# Nanobody variants against a DUF2019 domain-containing protein

The starting design was a 117-residue nanobody (VHH), modelled against helices and loops of a DUF2019 domain-containing protein from Hyphomicrobiales.

Target sequence, possibly a single domain: MKRAKLENMSVDQLVGRYAEVGVALEKAELMGEIGRVNRLFGQIIALERELRARGCDARLALFALYDHPSPQVRLNAAKATLGVASDAAKRVIQDIYDTESGPQALDGGMTLRFLENGVFKPD

Starting nanobody: EVQLVESGGGLVQPGGSLTLSCAASGFTFSLNLMAWYRQAPGKKRELVAFISSRGYTFYMDSVKGRFTISRDNAKNSVYLQMNSLRAEDTAVYYCAATNAIVVKTSWGQGTLVTVSS

Folding the sequences together gives this model.
């Protein structure tokens, strides 16, 4: 995703795009489309970088996605906010681990384990 | 039509307490993250607290332990209990609602909180 294009988007537009990419990522993972998963993950990283560059308030706008019906969108948003909203983000990830049966639950469980043992140090 | 109406602001002495309320209408309340923001004179609007429809809460460090956000989905209302108020809490407080799917934020008109001797 081109940087100049992201710079022109509002925070709401960035968060909305982040949710759209997350839904597409969930579908691509389900369908085993490895190349598409990699490209969509690259878009997630680019969107997270732009929100981080705009400051803490912009990152916190991802909180709206904690209520998204897609577990992939909720997981992405929670992981992206661990450094600024640790308690709330951990609860979201724990709930995904406890209630979902797909790859998002496995990812969530690993994330919580790496936070607990200090391997993952969110910023 | 989305409407958010704040109430409960006023003048209070340092160390005092206030409860802010926000009544919501015109949207599915339970599908929205609810938040309180505040804006002090000469400053930009800043987040105070969030509460998700699933009950996840977040507080900025400056208010953690003193403020409590809650929601009542049956009454389409969100609340901010403010305890141990300080002069730096003086601001106009805004209620906000953000739909998790469309990702559009609606704002109330604000309620003034003044913490002064």
């Amino acid at each position: 995703m081109k940087r100049a294009k992201l710079e022109n988007m509002s925070v709401d537009q960035l968060v909305g795009r982040y949710a759209e990419v997350g839904v597409a990522l969930e579908k691509a993972e389900l369908m085993g489309e490895i190349g598409r998963v990699n490209r969509l993950f690259g878009q997630i990283i680019a969107l997270e970088r732009e929100l981080r560059a705009r400051g803490c308030d912009a990152r916190l706008a991802l909180f709206a996605l904690y209520d998204h019906p897609s577990p992939q969108v909720r997981l992405n948003a929670a992981k992206a906010t661990l450094g600024v909203a640790s308690d709330a983000a951990k609860r979201v990830i724990q709930d995904i681990y406890d209630t979902e049966s797909g790859p998002q639950a496995l990812d969530g469980g690993m994330t919580l384990r790496f936070l607990e043992n200090g391997v993952f140090k969110p910023d | 039509e989305v409407q958010l109406v704040e109430s409960g602001g006023g003048l209070v002495q340092p160390g005092g307490s206030l409860t802010l309320s926000c009544a919501a209408s015109g949207f599915t309340f339970s599908l929205n993250l609810m938040a309180w923001y505040r804006q002090a004179p000469g400053k930009k609007r800043e987040l105070v607290a969030f509460i998700s429809s699933r009950g996840y809460t977040f507080y900025m460090d400056s208010v953690k332990g003193r403020f409590t956000i809650s929601r009542d989905n049956a009454k389409n209302s969100v609340y901010l209990q403010m305890n141990s108020l300080r002069a730096e809490d003086t601001a106009v407080y805004y209620c906000a609602a953000t739909n998790a799917i469309v990702v559009k934020t609606s704002w109330g008109q604000g309620t003034l909180v003044t913490v002064s001797s």

All structures and outcomes here were computed, and none was measured. Numbering runs sequentially along each chain, without an antibody scheme.

The binder's CDR2 supplied much of the interface. Its Ser52 and Ser53 hydrogen-bonded to target Asp67, while its Tyr56 lay among target Tyr66, Arg91, Val92 and Asp95. Binder Leu33, Phe50 and Phe58 surrounded target Phe63. CDR3 reached from target Ala64, Asp67 and Pro69 to the helix bearing Asp12, Val15 and Gly16.

## Leucine 33 to histidine, serine 52 to lysine

Binder Leu33 rested on target Phe63 and Ala64, and Ser52 bonded to target Asp67. Replacing both was predicted to diminish binding greatly. The model could not place this variant reliably. A more polar neighbor for Phe63 or crowding by lysine might have been responsible.

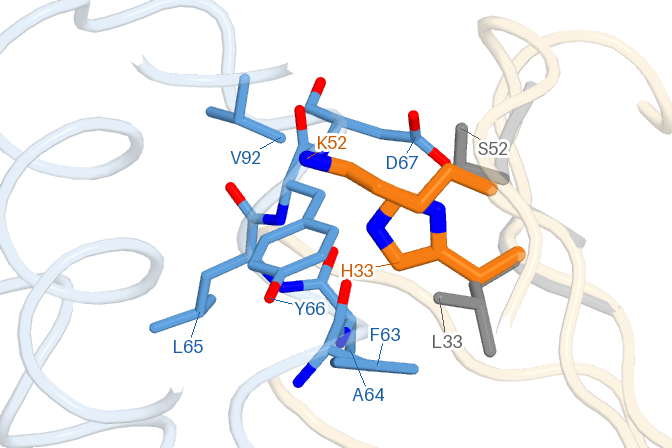
Leucine 33 to histidine and serine 52 to lysine, overlaid on the parent pose near target Phe63, Ala64 and Asp67, with old side chains gray, new ones orange and target residues blue. In every panel, a dashed line is a polar contact in that particular model; the description keeps to bonds found in a majority of the models.

## Valine 102 to threonine

Val102, in the binder's CDR3, had no lasting contact with the target. Computed binding went up, and this variant became the parent sequence. Threonine made no steady contact either, and binder Lys64 lost its salt bridge to target Asp87, so the contacts did not explain the gain.

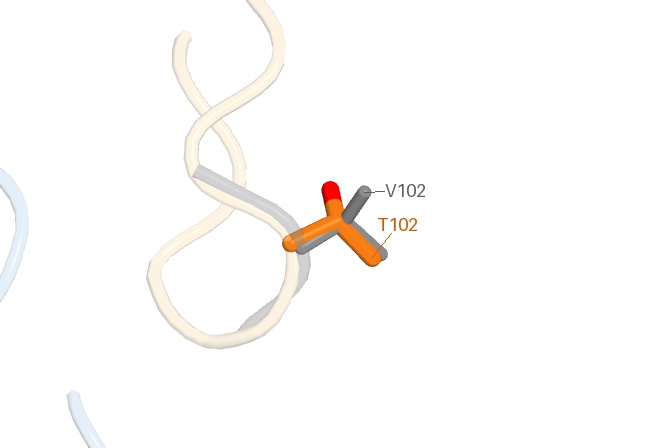
Valine 102 to threonine, with no target residue close enough to draw.

## Isoleucine 101 to phenylalanine

Binder Ile101 leaned against target Pro69. With phenylalanine, the nanobody was less likely to bind, by the model. The ring still met Pro69, so it may simply have fitted that loop less well than a smaller, branched side chain.

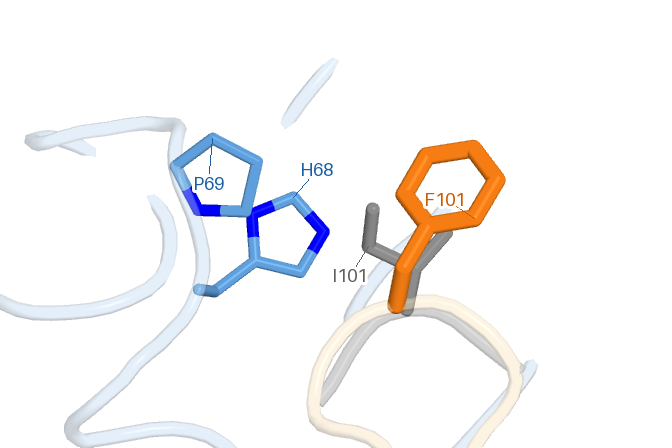
Isoleucine 101 to phenylalanine, beside target His68 and Pro69.

## Leucine 33 to alanine, arginine 54 to tyrosine

Binder Leu33 covered target Phe63 and Ala64, while binder Arg54 lay against the similarly charged target Arg74. The pair lowered computed binding. Tyr54 touched target Asp67 and made a backbone hydrogen bond to it, but Ala33 reached only Ala64. Binder Tyr37, Leu47 and Phe50 gained contacts around target Leu60 and Phe63, apparently without compensating. Either replacement could have caused the drop.

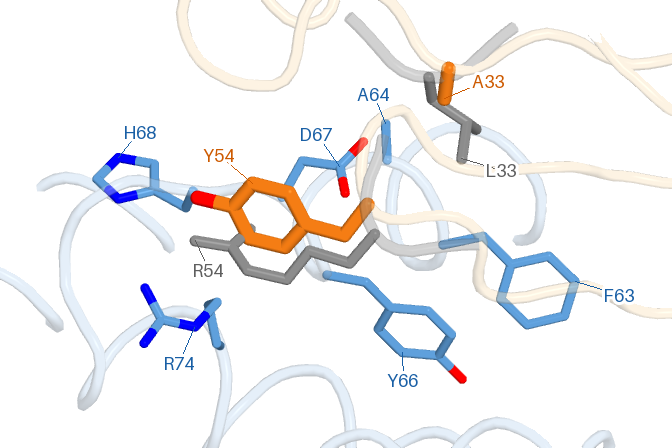
Leucine 33 to alanine and arginine 54 to tyrosine, with target Phe63, Ala64, Asp67 and Arg74.

## Phenylalanine 58 to tyrosine

Binder Phe58 touched target Leu60, Phe63 and Ala85. Adding a hydroxyl left predicted binding about level, and the parent sequence stood. Tyr58 kept Leu60 and Ala85, while binder Leu47 took over the Phe63 contact, perhaps balancing the loss.

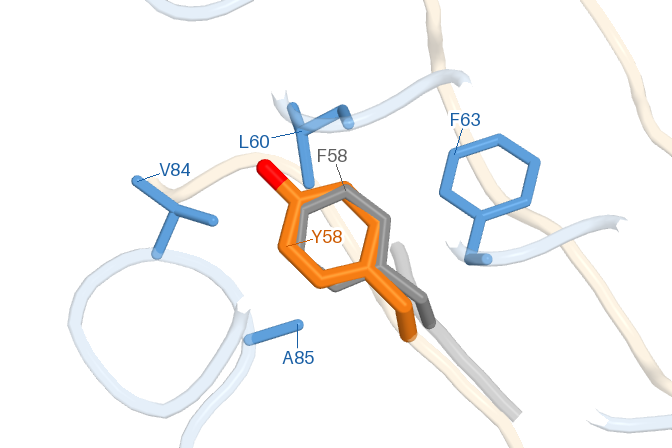
Phenylalanine 58 to tyrosine, among target Leu60, Phe63, Val84 and Ala85.

## Serine 30 to asparagine

Ser30, in the binder's CDR1, only grazed target Asp67. The variant was about as likely to bind, by the model, and was set aside. Asparagine found no stable partner, suggesting a peripheral position.

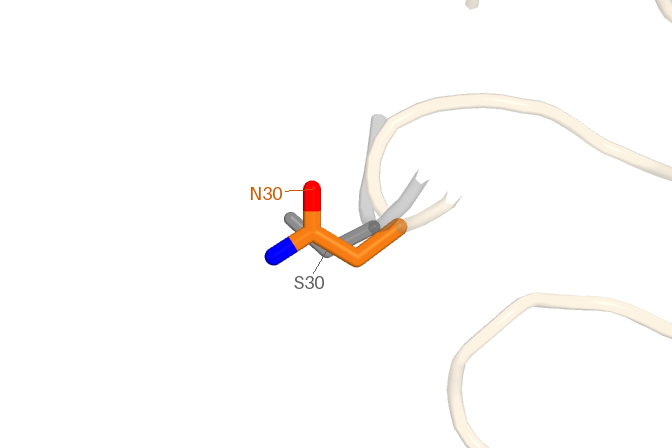
Serine 30 to asparagine, with no target residue in drawing range.

## Phenylalanine 50 to alanine

Binder Phe50 sat against target Phe63. Removing the ring hardly moved computed binding, and phenylalanine stayed. Alanine still touched Phe63, although binder Ala100 lost contact with target His68. The large ring appeared dispensable.

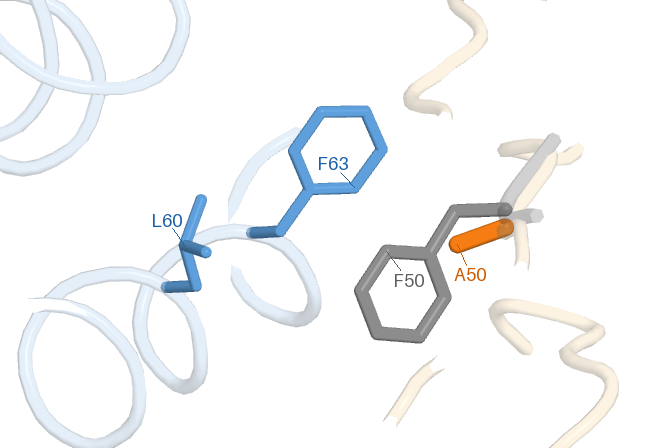
Phenylalanine 50 to alanine, near target Leu60 and Phe63.

## Leucine 33 to asparagine

Binder Leu33, which contacted target Phe63 and Ala64, was now replaced alone. Computed binding went down. Asparagine hydrogen-bonded to the Ala64 backbone but gave up leucine's nonpolar contacts, probably a poor trade on this hydrophobic patch, even with binder Leu47 reaching Phe63.

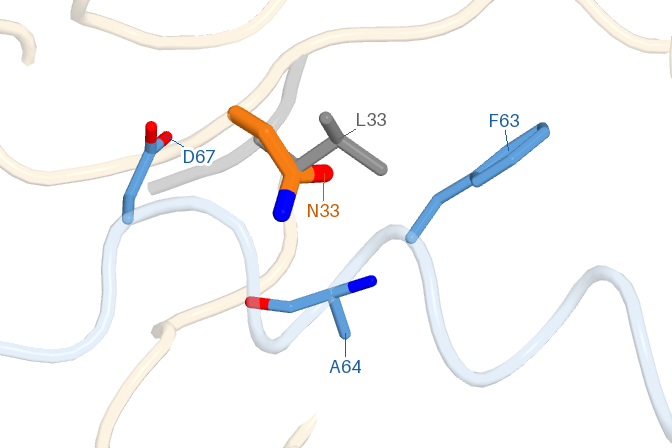
Leucine 33 to asparagine, with target Phe63, Ala64 and Asp67.

## Serine 52 to glycine

In the current parent's model, binder Ser52 made only slight contact with target Asp67. Glycine left predicted binding essentially unchanged and was not adopted. It brushed Asp67 too, suggesting that the hydroxyl contributed little in this background.

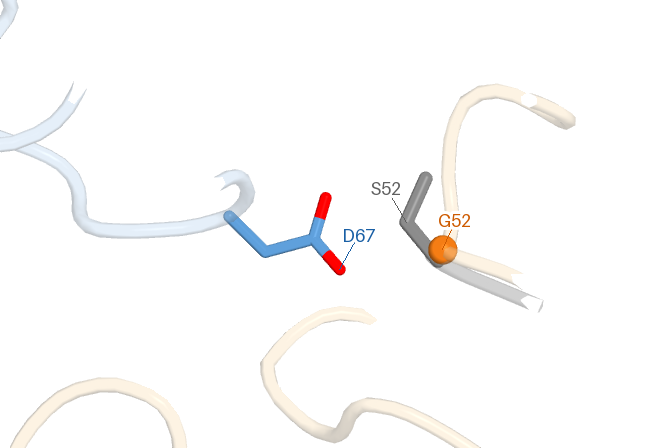
Serine 52 to glycine, beside target Asp67.

## Serine 53 to alanine

Binder Ser53 held target Asp67 through both backbone and side-chain hydrogen bonds. Alanine was predicted to boost binding, and it joined Thr102 in the parent sequence. The backbone bond survived, and binder Arg54 gained its own backbone bond to Asp67. Losing the hydroxyl may have let the loop settle more favorably around the aspartate.

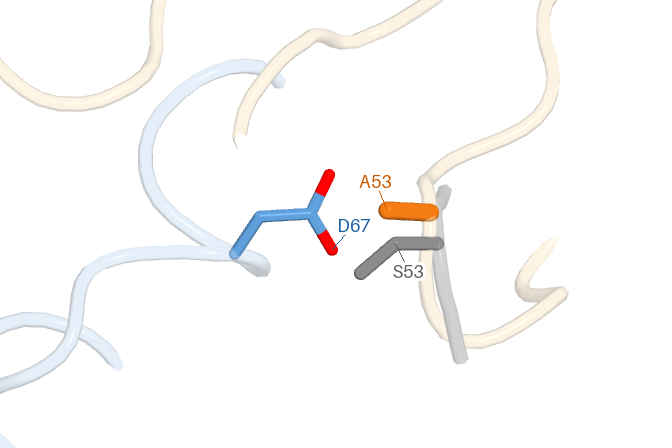
Serine 53 to alanine, beside target Asp67.

## Tyrosine 56 to leucine, threonine 57 to methionine

Binder Tyr56 nestled among target Tyr66, Arg91, Val92 and Asp95, hydrogen-bonding to the last, while binder Thr57 skimmed target Ala88. This variant was far less likely to bind, by the model. Leu56 touched Tyr66, Ala88 and Arg91 but missed Val92 and Asp95. Among other shifts, binder Arg54 traded its backbone bond to target Asp67 for a salt bridge to Asp95. Losing tyrosine's ring and hydroxyl was a plausible cause, though it was not tested alone.

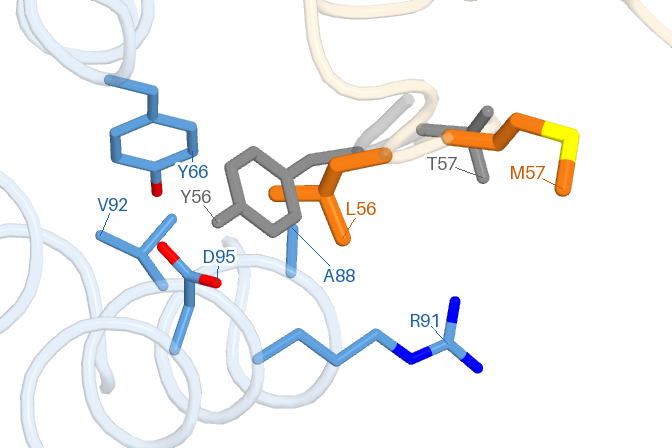
Tyrosine 56 to leucine and threonine 57 to methionine, with target Tyr66, Ala88, Arg91, Val92 and Asp95.

## Phenylalanine 50 to isoleucine

The ring of binder Phe50, next to target Phe63, was exchanged for a branched side chain. Computed binding held steady, and the parent sequence was retained. Isoleucine kept the Phe63 contact, while binder Ser52 and Arg54 added contacts with target Asp67. As with alanine, the position seemed tolerant of different nonpolar shapes.

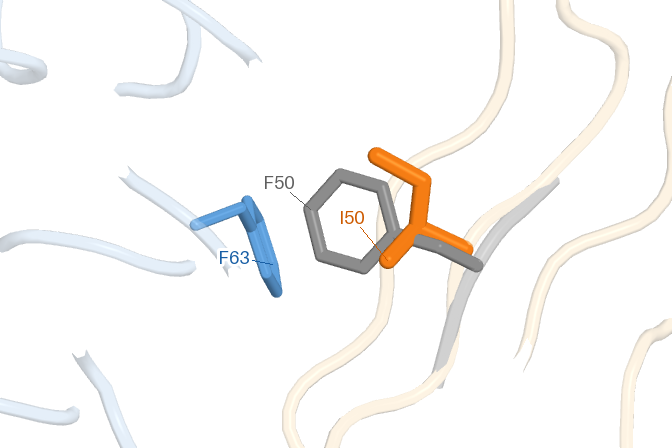
Phenylalanine 50 to isoleucine, against target Phe63.

## Leucine 31 to arginine, valine 103 to asparagine

Binder Leu31 lightly touched target Asp67, and binder Val103 rested on target Val15. Computed binding fell steeply. Arg31 had no persistent contact, while Asn103 stayed on Val15 and hydrogen-bonded to the backbone of target Asp12. Burying a polar amide there may have cost more than the bond returned, but the arginine could also have contributed.

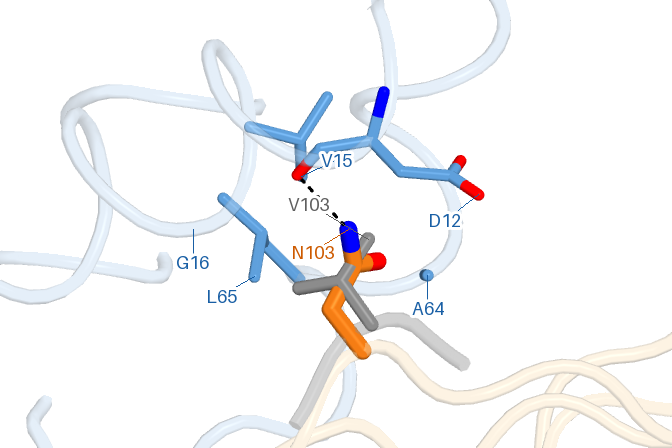
Valine 103 to asparagine, near target Asp12, Val15 and Gly16.

## Asparagine 32 to arginine, threonine 57 to isoleucine

Binder Asn32 and Thr57 had glancing contacts with target Asp67 and Ala88, respectively. Together the replacements made binding more likely, by the model, and both entered the parent sequence. Their own contacts remained marginal. Elsewhere, binder Leu47 gained target Phe63, Phe50 gained target Tyr66, and Ser52 bonded to Asp67, while binder Leu33 left target Ala64 and Phe58 left Phe63. The benefit may have been indirect and could not be assigned to either replacement.

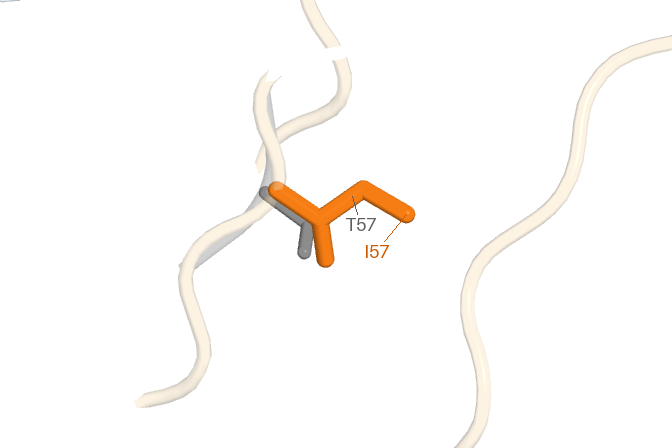
Threonine 57 to isoleucine, with no target residue near enough to show.

## Arginine 54 to glutamate, alanine 100 to lysine

Binder Arg54 now held target Asp67 by a salt bridge and a backbone hydrogen bond, while still lying against target Arg74. Binder Ala100 fitted against target Asp67 and His68. The pair was predicted to diminish binding severely, and no dependable bound arrangement emerged. Glutamate might have been repelled by Asp67 despite the nearby Arg74, or lysine might have been too large for alanine's space.

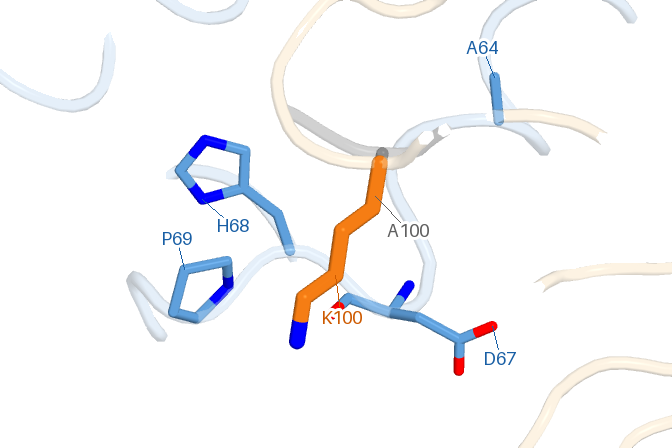
Alanine 100 to lysine, overlaid on the parent pose near target Ala64, Asp67, His68 and Pro69.

## Leucine 33 to phenylalanine

In this parent, binder Leu33 touched only target Phe63. Phenylalanine made no appreciable difference to computed binding, so leucine remained. The ring also reached target Ala64 and Asp67, but binder Arg54 lost its salt bridge, Phe58 lost target Leu60, and Ala100 lost target His68. Gains and losses may have cancelled.

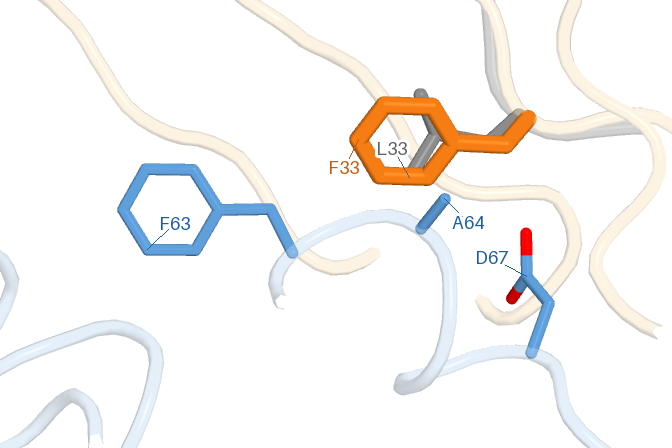
Leucine 33 to phenylalanine, with target Phe63, Ala64 and Asp67.

## The final design and the target's preferences

The best design carried asparagine 32 to arginine, serine 53 to alanine, threonine 57 to isoleucine and valine 102 to threonine. By the model, it was far more likely to bind than the starting nanobody.

Final sequence: EVQLVESGGGLVQPGGSLTLSCAASGFTFSLRLMAWYRQAPGKKRELVAFISARGYIFYMDSVKGRFTISRDNAKNSVYLQMNSLRAEDTAVYYCAATNAITVKTSWGQGTLVTVSS

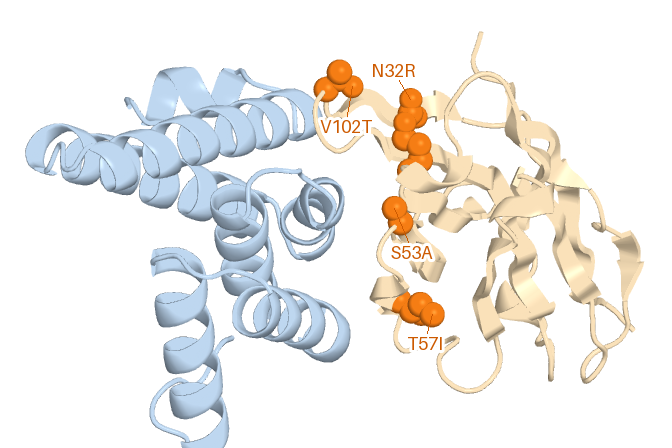
The final complex, with the target pale blue, the binder pale orange and side chains that differ from the start as orange spheres.

The predictions favored nonpolar cover for target Phe63. Leucine or phenylalanine served at binder position 33, whereas asparagine was unfavorable. Position 50 accepted phenylalanine, isoleucine or alanine, and position 58 either phenylalanine or tyrosine. Around target Asp67, they favored CDR2 backbone hydrogen bonds, with alanine preferred to serine at binder position 53. Against target Pro69, isoleucine suited binder position 101 better than phenylalanine.

Paired replacements gave less certain support for keeping binder Tyr56 by target Asp95, Arg54 and the small Ala100 by Asp67, and the nonpolar Val103 on target Val15. Binder Thr102 and the combination of Arg32 and Ile57 were favored despite little direct contact. Overall, the predictions argued against trading hydrophobic contacts for polar ones, enlarging the CDR3 residues facing the target's Asp67 to Pro69 loop, and, more tentatively, placing a negative charge beside Asp67.